User: The target is aq_668, an uncharacterized protein from Aquifex aeolicus.

Its sequence: MSSVKFLQNLKRINEEDLRNLMEKGETFVLYVRSERLYDKVKEIFDVDVVFPELAKSFEGIPFYWGDADELKELNVIPPSVLIFKEGKPVEFLQGIKTWAEYTRKLKESLLC

My starting antibody Fv: VH: EVTLKESGPALVKPTQTLTLTCTFSGFSLSTSGVNVGWIRQPPGKALEWLANINFGDFKYYNPSLKNRLTISKDTSKNQVVLTMTNMDPVDTATYYCARISPDGDTVWGQGTMVTVSS VL: DIQMTQSPSSLSASVGDRVTITCLASEDINVYLAWYQQKPGKAPKLLIYAADFLGSGVPSRFSGSGSGTDYTLTISSLQPEDFATYYCQQLYSSPYTFGGGTKVEIK

Structure prediction before any mutation:
């Protein structure tokens, strides 16, 4: 168990959870990572570390995470951060981004 | 188990718009995320990536084709559609669709040959 | 745009030989590299994903390696059915570019 421990205070979701959130029209942020690819894809560590800090900075909006192998319907490249507004994906951030880019995208997507 | 089949015209005249469809079997666009790409291969030449449609209908295009491409999905027909405007003889190629999985199960269609000539 | 430089462009080898094909990415692609085999008149077939994971039903004589910008496909003991053209593709950043291909001919 790698740096996934940094996500321990955030709710882990699977495909059924994601479908329910989308059907209910929820607004949330989802981090998709991969434990299977962790040792090879260095950026997973970086996002494992930064994602909980983003969650602390945007209180009032749920931040969830999941493993790509339990979210196969998304068919995304880990690590990825997705922003959902009213049950629909509105932003897709593949790989590690700067703090400024994450916060800009979160503000743009969630305030419009 | 998942299969893809390309369909469209075999012959197109210069300046016309090409419309290609990719039809899925063993996989439903209404219940699963997409990550579907179009790739072409001129006779005797290398593969060239054209476009992708991914989860959430995020779309990506080969910038060398200067907005000639449009990709979309039609979940009711279980299809992904590529439109390419202003066709030219240099666009003669076999066109493939593929369900691309960066961490597994990438599956290609068998391809469809499109010839662009007068 | 990430350019993929594949080498050699062609090679000839005997059955049983160890064959090595390389792809160099112009930027770090974080192991998001696929290898495909294409036989004449056929669609490409996945061999390797994520740089070194074997595709379903792919013989174990095929293997992949590499990280960062440097990636390699190895055929440990070339077989007659391995006559084909091989392509790499990076799947890290759009545009999802292919290498130029390597044609493998069996002597």
């Amino acid at each position: 168990m790698s740096s996934v421990k940094f996500l321990q205070n955030l709710k882990r979701i699977n495909e059924e959870d994601l479908r329910n959130l989308m059907e209910k029209g929820e607004t949330f942020v989802l981090y998709v990572r991969s434990e299977r690819l962790y040792d090879k894809v260095k950026e997973i560590f970086d996002v494992d570390v930064v994602f909980p800090e983003l969650a602390k900075s945007f209180e009032g909006i749920p931040f969830y995470w999941g493993d790509a192998d339990e979210l196969k319907e998304l068919n995304v490249i880990p690590p990825s951060v997705l922003i959902f507004k009213e049950g629909k994906p509105v932003e897709f951030l593949q790989g590690i981004k700067t703090w400024a880019e994450y916060t800009r995208k979160l503000k743009e997507s969630l305030l419009c | 188990e998942v299969t893809l089949k390309e369909s469209g015209p075999a012959l197109v005249k210069p300046t016309q718009t090409l419309t290609l469809t990719c039809t899925f079997s063993g996989f439903s666009l209404s219940t699963s995320g997409v990550n579907v790409g179009w790739i072409r291969q001129p006779p005797g030449k290398a593969l060239e990536w054209l476009a992708n449609i991914n989860f959430g209908d995020f779309k990506y295009y080969n910038p060398s084709l200067k907005n000639r491409l449009t990709i979309s999905k039609d979940t009711s027909k279980n299809q992904v559609v590529l439109t390419m405007t202003n066709m030219d003889p240099v666009d003669t190629a076999t066109y493939y669709c593929a369900r691309i999985s960066p961490d597994g199960d990438t599956v290609w269609g068998q391809g469809t040959m499109v010839t662009v000539s007068s | 745009d990430i350019q993929m430089t594949q080498s050699p462009s062609s090679l000839s080898a005997s059955v049983g030989d160890r064959v090595t094909i390389t792809c160099l990415a112009s930027e770090d692609i974080n192991v998001y590299l696929a290898w495909y085999q294409q036989k004449p008149g056929k669609a490409p077939k996945l061999l390797i994903y994520a740089a070194d994971f074997l595709g379903s039903g792919v013989p174990s004589r095929f293997s992949g390696s590499g990280s960062g910008t440097d990636y390699t496909l190895t055929i440990s003991s070339l077989q007659p059915e391995d006559f084909a053209t091989y392509y790499c593709q990076q799947l890290y950043s759009s545009p999802y570019t292919f290498g130029g291909g390597t044609k493998v001919e069996i002597k």

What is the site like?

Reply: It centres on a target loop running from Asn75 to Pro78. Nearby are hydrophobic residues such as Leu37, Leu74, Phe84 and Phe92, and charged ones including Arg36, Lys40, Asp69, Lys72 and Glu73. All structures and outcomes here come from prediction, not measurement. Numbering is sequential along each chain, and binder residues are marked heavy or light.

User: With the start as parent, what does heavy Phe55Leu do?

Reply: Predicted binding is unchanged. In CDR-H2, leucine still meets target Leu74 and Leu82, and trades Phe84 and Pro89 for Val76. A smaller hydrophobic side chain appears adequate, but the parent stays.

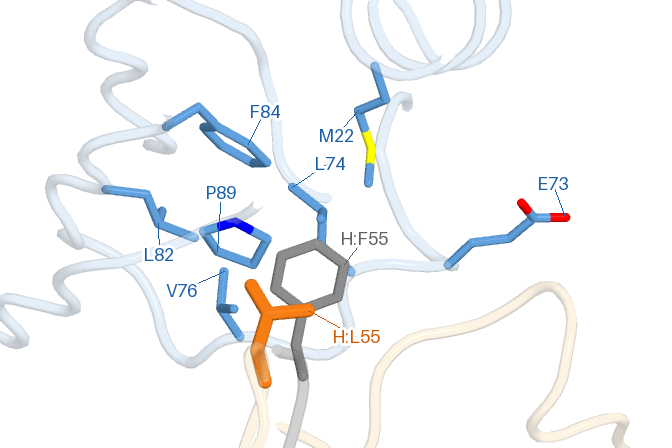
Heavy Phe55Leu near target Leu74, Leu82 and Phe84, with the old side chain gray, the new orange and target residues blue. Here and below, any dashes link polar atoms that lie close in one sampled model; the description keeps to bonds found in a majority of the models.

User: How about heavy Arg99His and Pro102Arg with light Tyr32Gly?

Reply: This variant ranks lower. The new CDR-H3 arginine pairs with target Asp69 but sits near the like-charged Arg36. In CDR-L1, glycine gives up tyrosine's contacts with target Val41, Ile77 and Pro78. Either could hurt, and no swap is isolated.

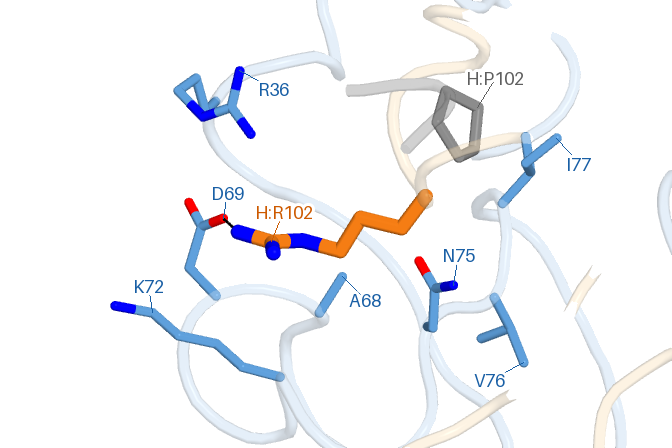
Heavy Pro102Arg with target Arg36, Asp69 and Asn75.

User: And light Tyr32Ser alone?

Reply: It ties with the parent. Serine only grazes target Ile77, losing the ring's packing and the hydrogen bond to the target Pro78 backbone. Tyrosine apparently brings little net benefit here.

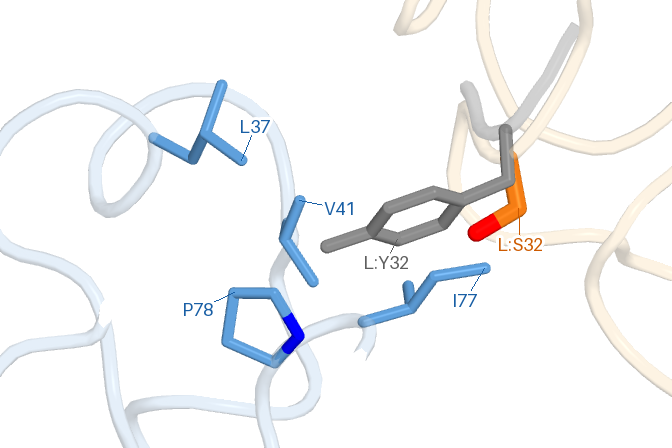
Light Tyr32Ser beside target Val41, Ile77 and Pro78.

User: What about heavy Phe58Ile?

Reply: The ranking holds steady. This CDR-H2 phenylalanine lies along target Pro89 through Phe92, whereas isoleucine reaches only Phe92, so the broader contact seems dispensable.

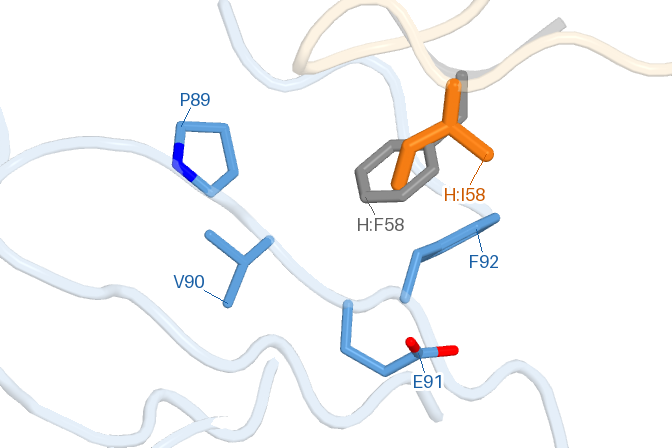
Heavy Phe58Ile against target Pro89 through Phe92.

User: Heavy Tyr60Phe?

Reply: It comes out level. Either ring merely brushes target Phe92, suggesting that the hydroxyl matters little.

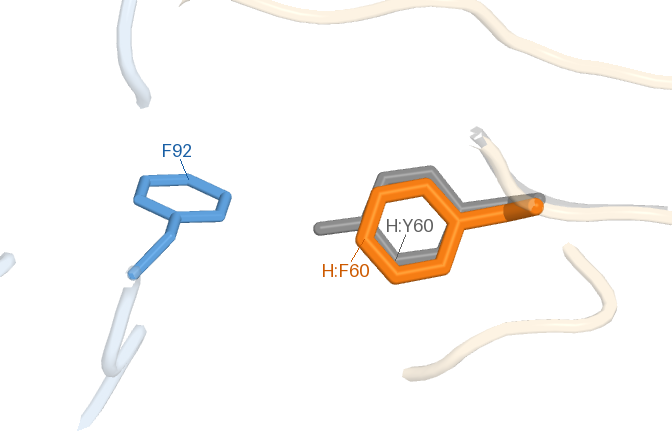
Heavy Tyr60Phe near target Phe92.

User: What if heavy Leu29Ile, Phe58Thr and Thr106Ile come together?

Reply: Predicted binding is sharply reduced. No reliable pose emerges, so contacts cannot explain why. Of the three original residues, only heavy Phe58 steadily touches the target, but the others might support loop shape.

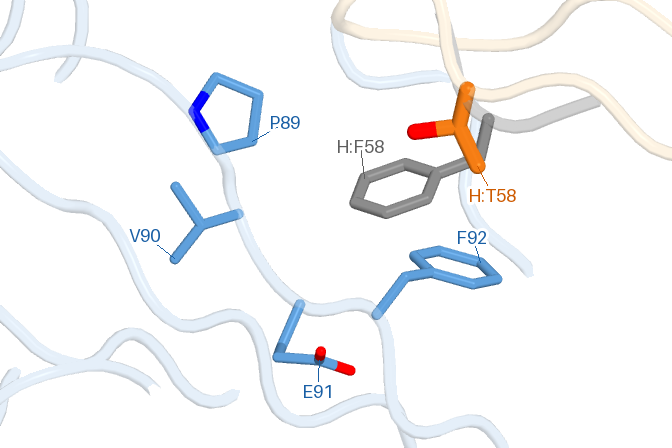
Heavy Phe58Thr with target Pro89 through Phe92.

User: How does heavy Gly33Asp fare?

Reply: It underperforms in silico. The CDR-H1 glycine's backbone hydrogen bond to target Glu73 disappears, the pose shifts, and heavy Phe55 leaves target Leu82, Phe84 and Pro89. Added bulk, or an acid facing an acid, may prevent a close approach.

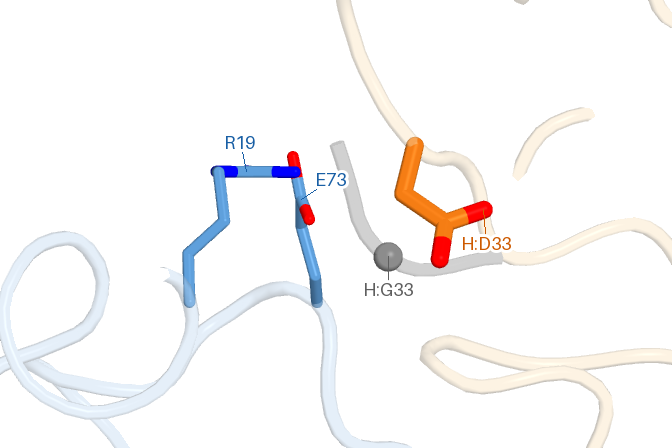
Heavy Gly33Asp near target Arg19 and Glu73, with the old binder laid onto the new pose.

User: And heavy Arg99Tyr?

Reply: It ranks about the same. At the base of CDR-H3, tyrosine hydrogen-bonds to target Asn75, which arginine hardly reaches. Meanwhile heavy Pro102 loses target Ile77, perhaps offsetting that gain.

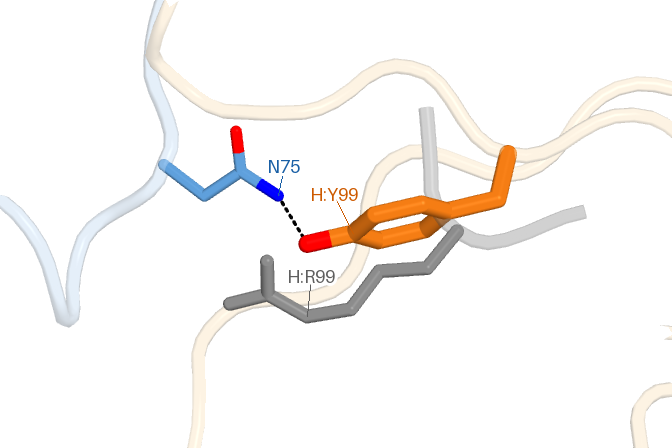
Heavy Arg99Tyr beside target Asn75.

User: What about heavy Thr31Glu, Asn54Gly and Phe58Ile?

Reply: That variant comes out far behind in the prediction, with no dependable pose. Heavy Phe58Ile is neutral alone, which points to the other swaps or the combination. The CDR-H1 glutamate might repel target Glu73, and glycine might loosen CDR-H2.

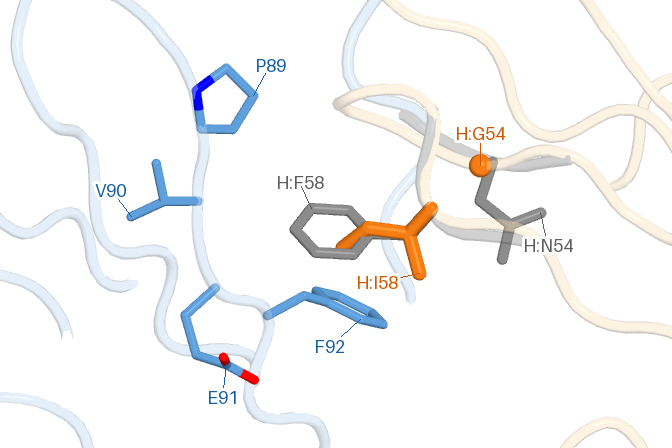
Heavy Phe58Ile and Asn54Gly with target Pro89 through Phe92.

User: Heavy Ile100Thr?

Reply: Predicted binding is reduced. Both residues hydrogen-bond to target Asn75 through their backbone, so that contact does not explain it. Isoleucine may help shape CDR-H3.

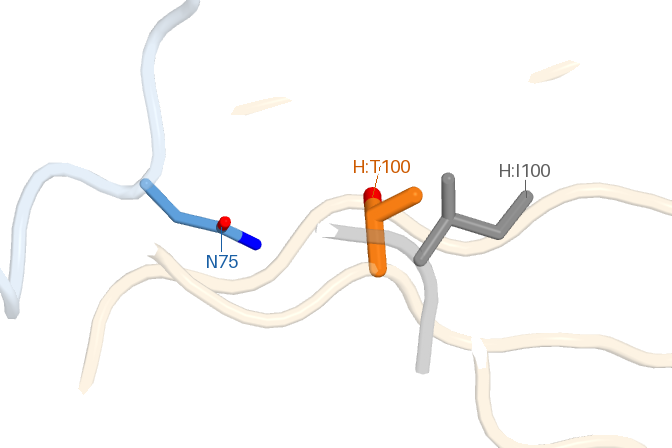
Heavy Ile100Thr next to target Asn75.

User: How about heavy Phe58Ile with light Asn30Gln and Asp52Glu?

Reply: Together they rank lower. Isoleucine retains target Val90 through Phe92, and glutamine keeps target Glu43 while adding a hydrogen bond to the Ile96 backbone. In CDR-L2, the longer glutamate still touches target Lys40 but loses the salt bridge, a plausible though unisolated cause.

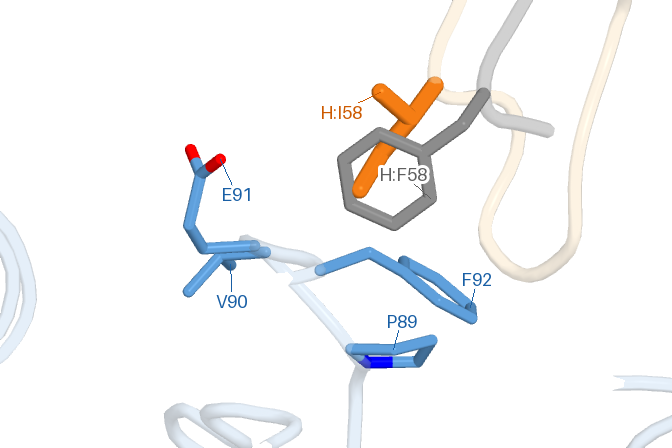
Heavy Phe58Ile alongside target Val90, Glu91 and Phe92.

User: And heavy Val34Asn and Asn35Leu with light Asp52Trp?

Reply: This underperforms badly in silico, and its placement is uncertain. Leucine cannot reproduce heavy Asn35's hydrogen bond to the target Asn75 backbone, nor tryptophan the salt bridge to target Lys40. Both losses could contribute.

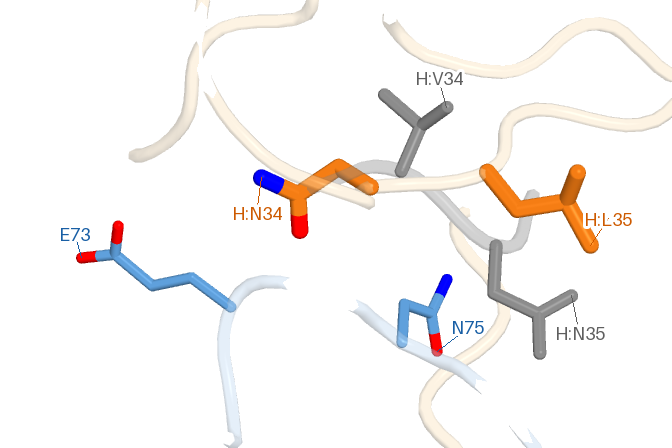
Heavy Val34Asn and Asn35Leu near target Glu73 and Asn75.

User: What does heavy Gly33Tyr do?

Reply: It falls behind the parent. Tyrosine reaches target Glu15, Arg19, Glu73 and Leu74, yet the backbone bond to Glu73 goes, as does heavy Ile100's bond to target Asn75. Alongside the aspartate result, this suggests that a side chain here disturbs the backbone fit.

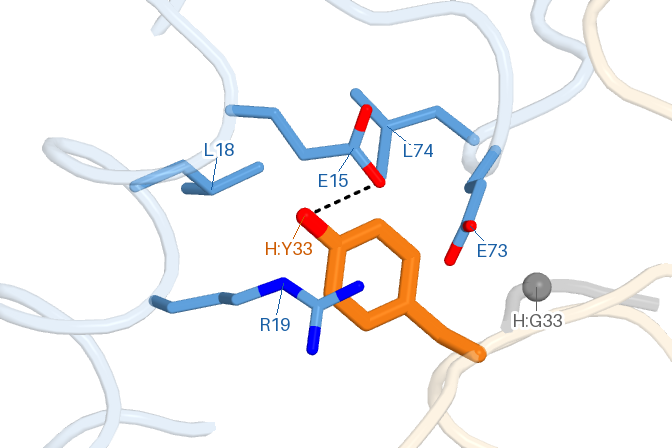
Heavy Gly33Tyr among target Glu15, Arg19, Glu73 and Leu74.

User: What about heavy Gly56Leu and Tyr60Phe with light Tyr92Leu?

Reply: The variant ranks far lower and yields no trustworthy pose. Heavy Tyr60Phe is harmless alone. Replacing the glycine near target Pro89 may crowd CDR-H2, while the CDR-L3 leucine cannot make tyrosine's hydrogen bond to target Glu43.

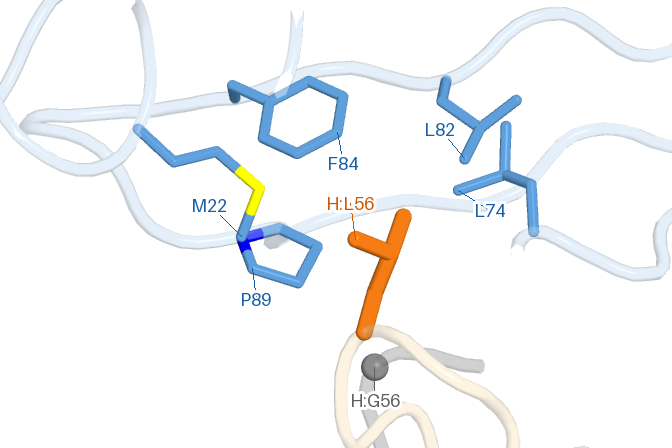
Heavy Gly56Leu with target Leu74, Phe84 and Pro89.

User: Light Tyr96Asn?

Reply: Predicted binding stays about the same. This CDR-L3 tyrosine only skims target Gln94 and asparagine makes no lasting contact, so there seems little to lose.

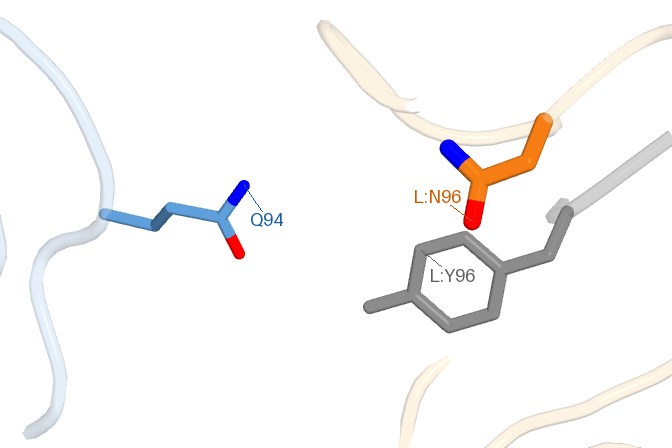
Light Tyr96Asn near target Gln94.

User: And heavy Gly56Val by itself?

Reply: It comes out far behind, with no reliable pose to inspect. Glycine scarcely contacts target Pro89, so its value probably lies in its small size or backbone flexibility. That would also fit the variant with leucine here.

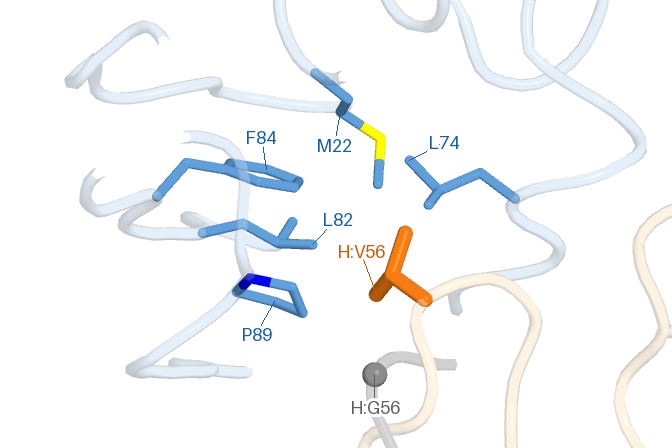
Heavy Gly56Val with target Leu74, Phe84 and Pro89.

User: How does light Tyr32Val fare?

Reply: It outperforms the parent in silico and takes its place. Valine keeps the packing against target Ile77 while giving up Val41 and Pro78, and light Tyr49 gains a hydrogen bond to target Arg36. Since serine only ties, nonpolar contact with target Ile77 may help, and valine may supply it with an easier fit than tyrosine.

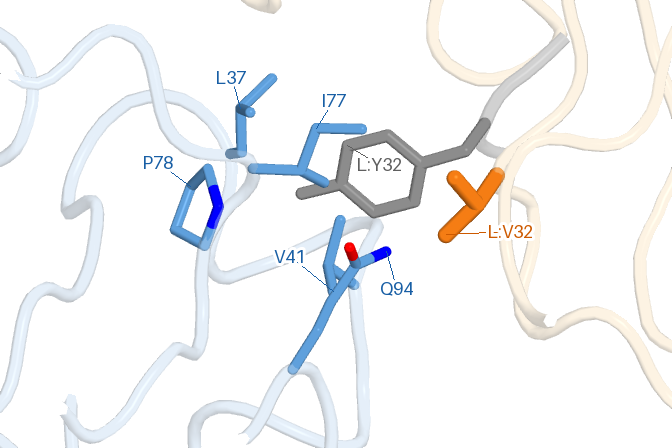
Light Tyr32Val beside target Val41, Ile77 and Pro78.

User: On that parent, what about heavy Phe58Val with light Asn30Ser and Val32Trp?

Reply: Predicted binding is improved, and all three swaps carry forward. Tryptophan spreads across target Leu37, Val41, Ile77 and Pro78, where its predecessor meets just Ile77. Heavy Val58 retains only target Phe92, and light Ser30 largely lets go of target Glu43. Fuller coverage of the hydrophobic patch may outweigh those losses, though no single swap can be credited.

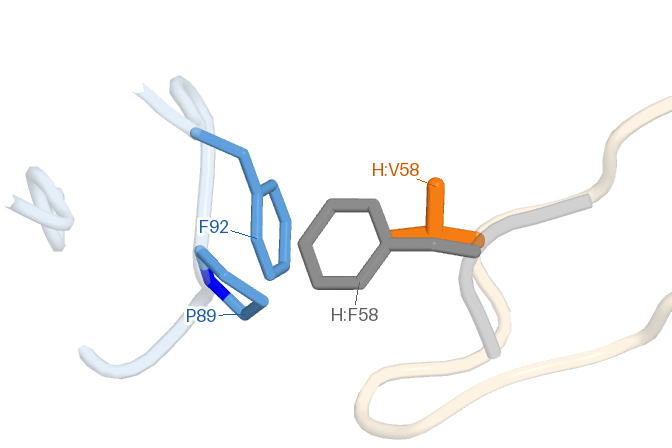
Heavy Phe58Val near target Pro89 and Phe92, with the old binder laid onto the new pose.

User: And adding heavy Ser32Arg, Pro102Tyr and Asp103Gln?

Reply: This variant ranks higher and becomes the parent. Arginine rests against target Glu73, which serine hardly reaches. Tyrosine keeps proline's contact with target Ile77, adds Asn75 and Val76, and hydrogen-bonds to Asn75 through its backbone. Glutamine removes a negative charge near target Asp69 and lies against Lys72, which gains a salt bridge to heavy Asp105. Packing and charge matching may both help, but their shares are unknown.

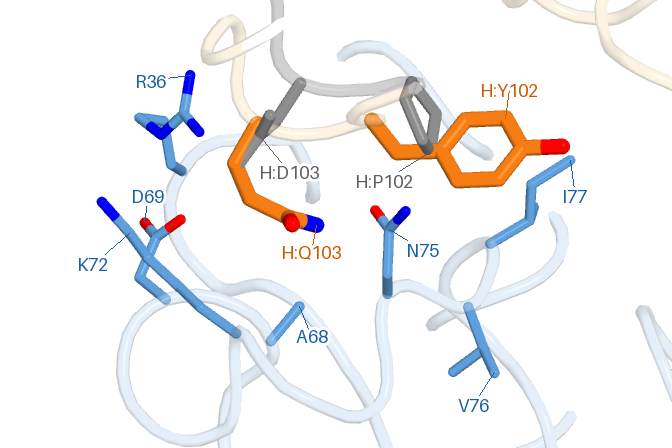
Heavy Pro102Tyr and Asp103Gln with target Asp69, Lys72, Asn75 and Ile77.

User: Which design is best overall?

Reply: That latest parent, which ranks far above the start and has a confidently predicted interface. Relative to the start, it carries heavy Ser32Arg, Phe58Val, Pro102Tyr and Asp103Gln, plus light Asn30Ser and Tyr32Trp.

Its sequence: VH: EVTLKESGPALVKPTQTLTLTCTFSGFSLSTRGVNVGWIRQPPGKALEWLANINFGDVKYYNPSLKNRLTISKDTSKNQVVLTMTNMDPVDTATYYCARISYQGDTVWGQGTMVTVSS VL: DIQMTQSPSSLSASVGDRVTITCLASEDISVWLAWYQQKPGKAPKLLIYAADFLGSGVPSRFSGSGSGTDYTLTISSLQPEDFATYYCQQLYSSPYTFGGGTKVEIK

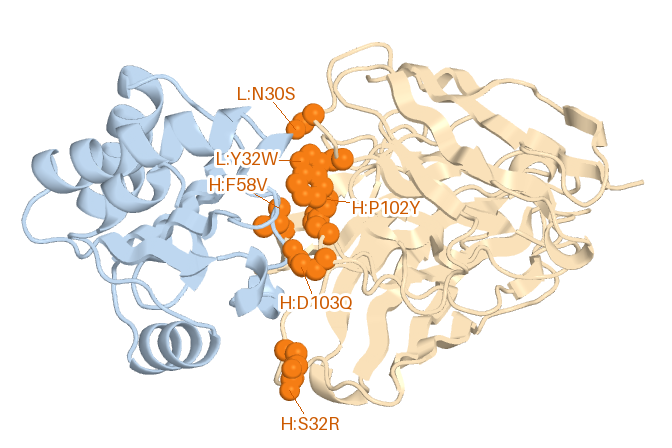
The whole final complex, with the target pale blue, the binder pale orange and side chains that differ from the start as orange spheres.

User: So what does this target want from a binder?

Reply: The predictions favor a close grip on the target loop from Asn75 to Pro78: hydrogen bonds from heavy Asn35 and the heavy Ile100 backbone, with aromatic packing from heavy Tyr102 and light Trp32. They also favor hydrophobic side chains at heavy 55, facing target Leu74, and heavy 58, facing target Phe92, though neither needs a ring.

Around that core, the preferred design has light Asp52 by target Lys40, heavy Asp105 by target Lys72, heavy Arg32 by target Glu73, and a neutral residue at heavy 103. Support for these charges and the two aromatics comes from combined swaps, so it is less certain.

The predictions argue against replacing heavy Gly33 or Gly56, putting a small polar residue at heavy 100, and probably against losing the salt bridge to target Lys40. Extra contacts seem not to pay when they disturb the backbone fit.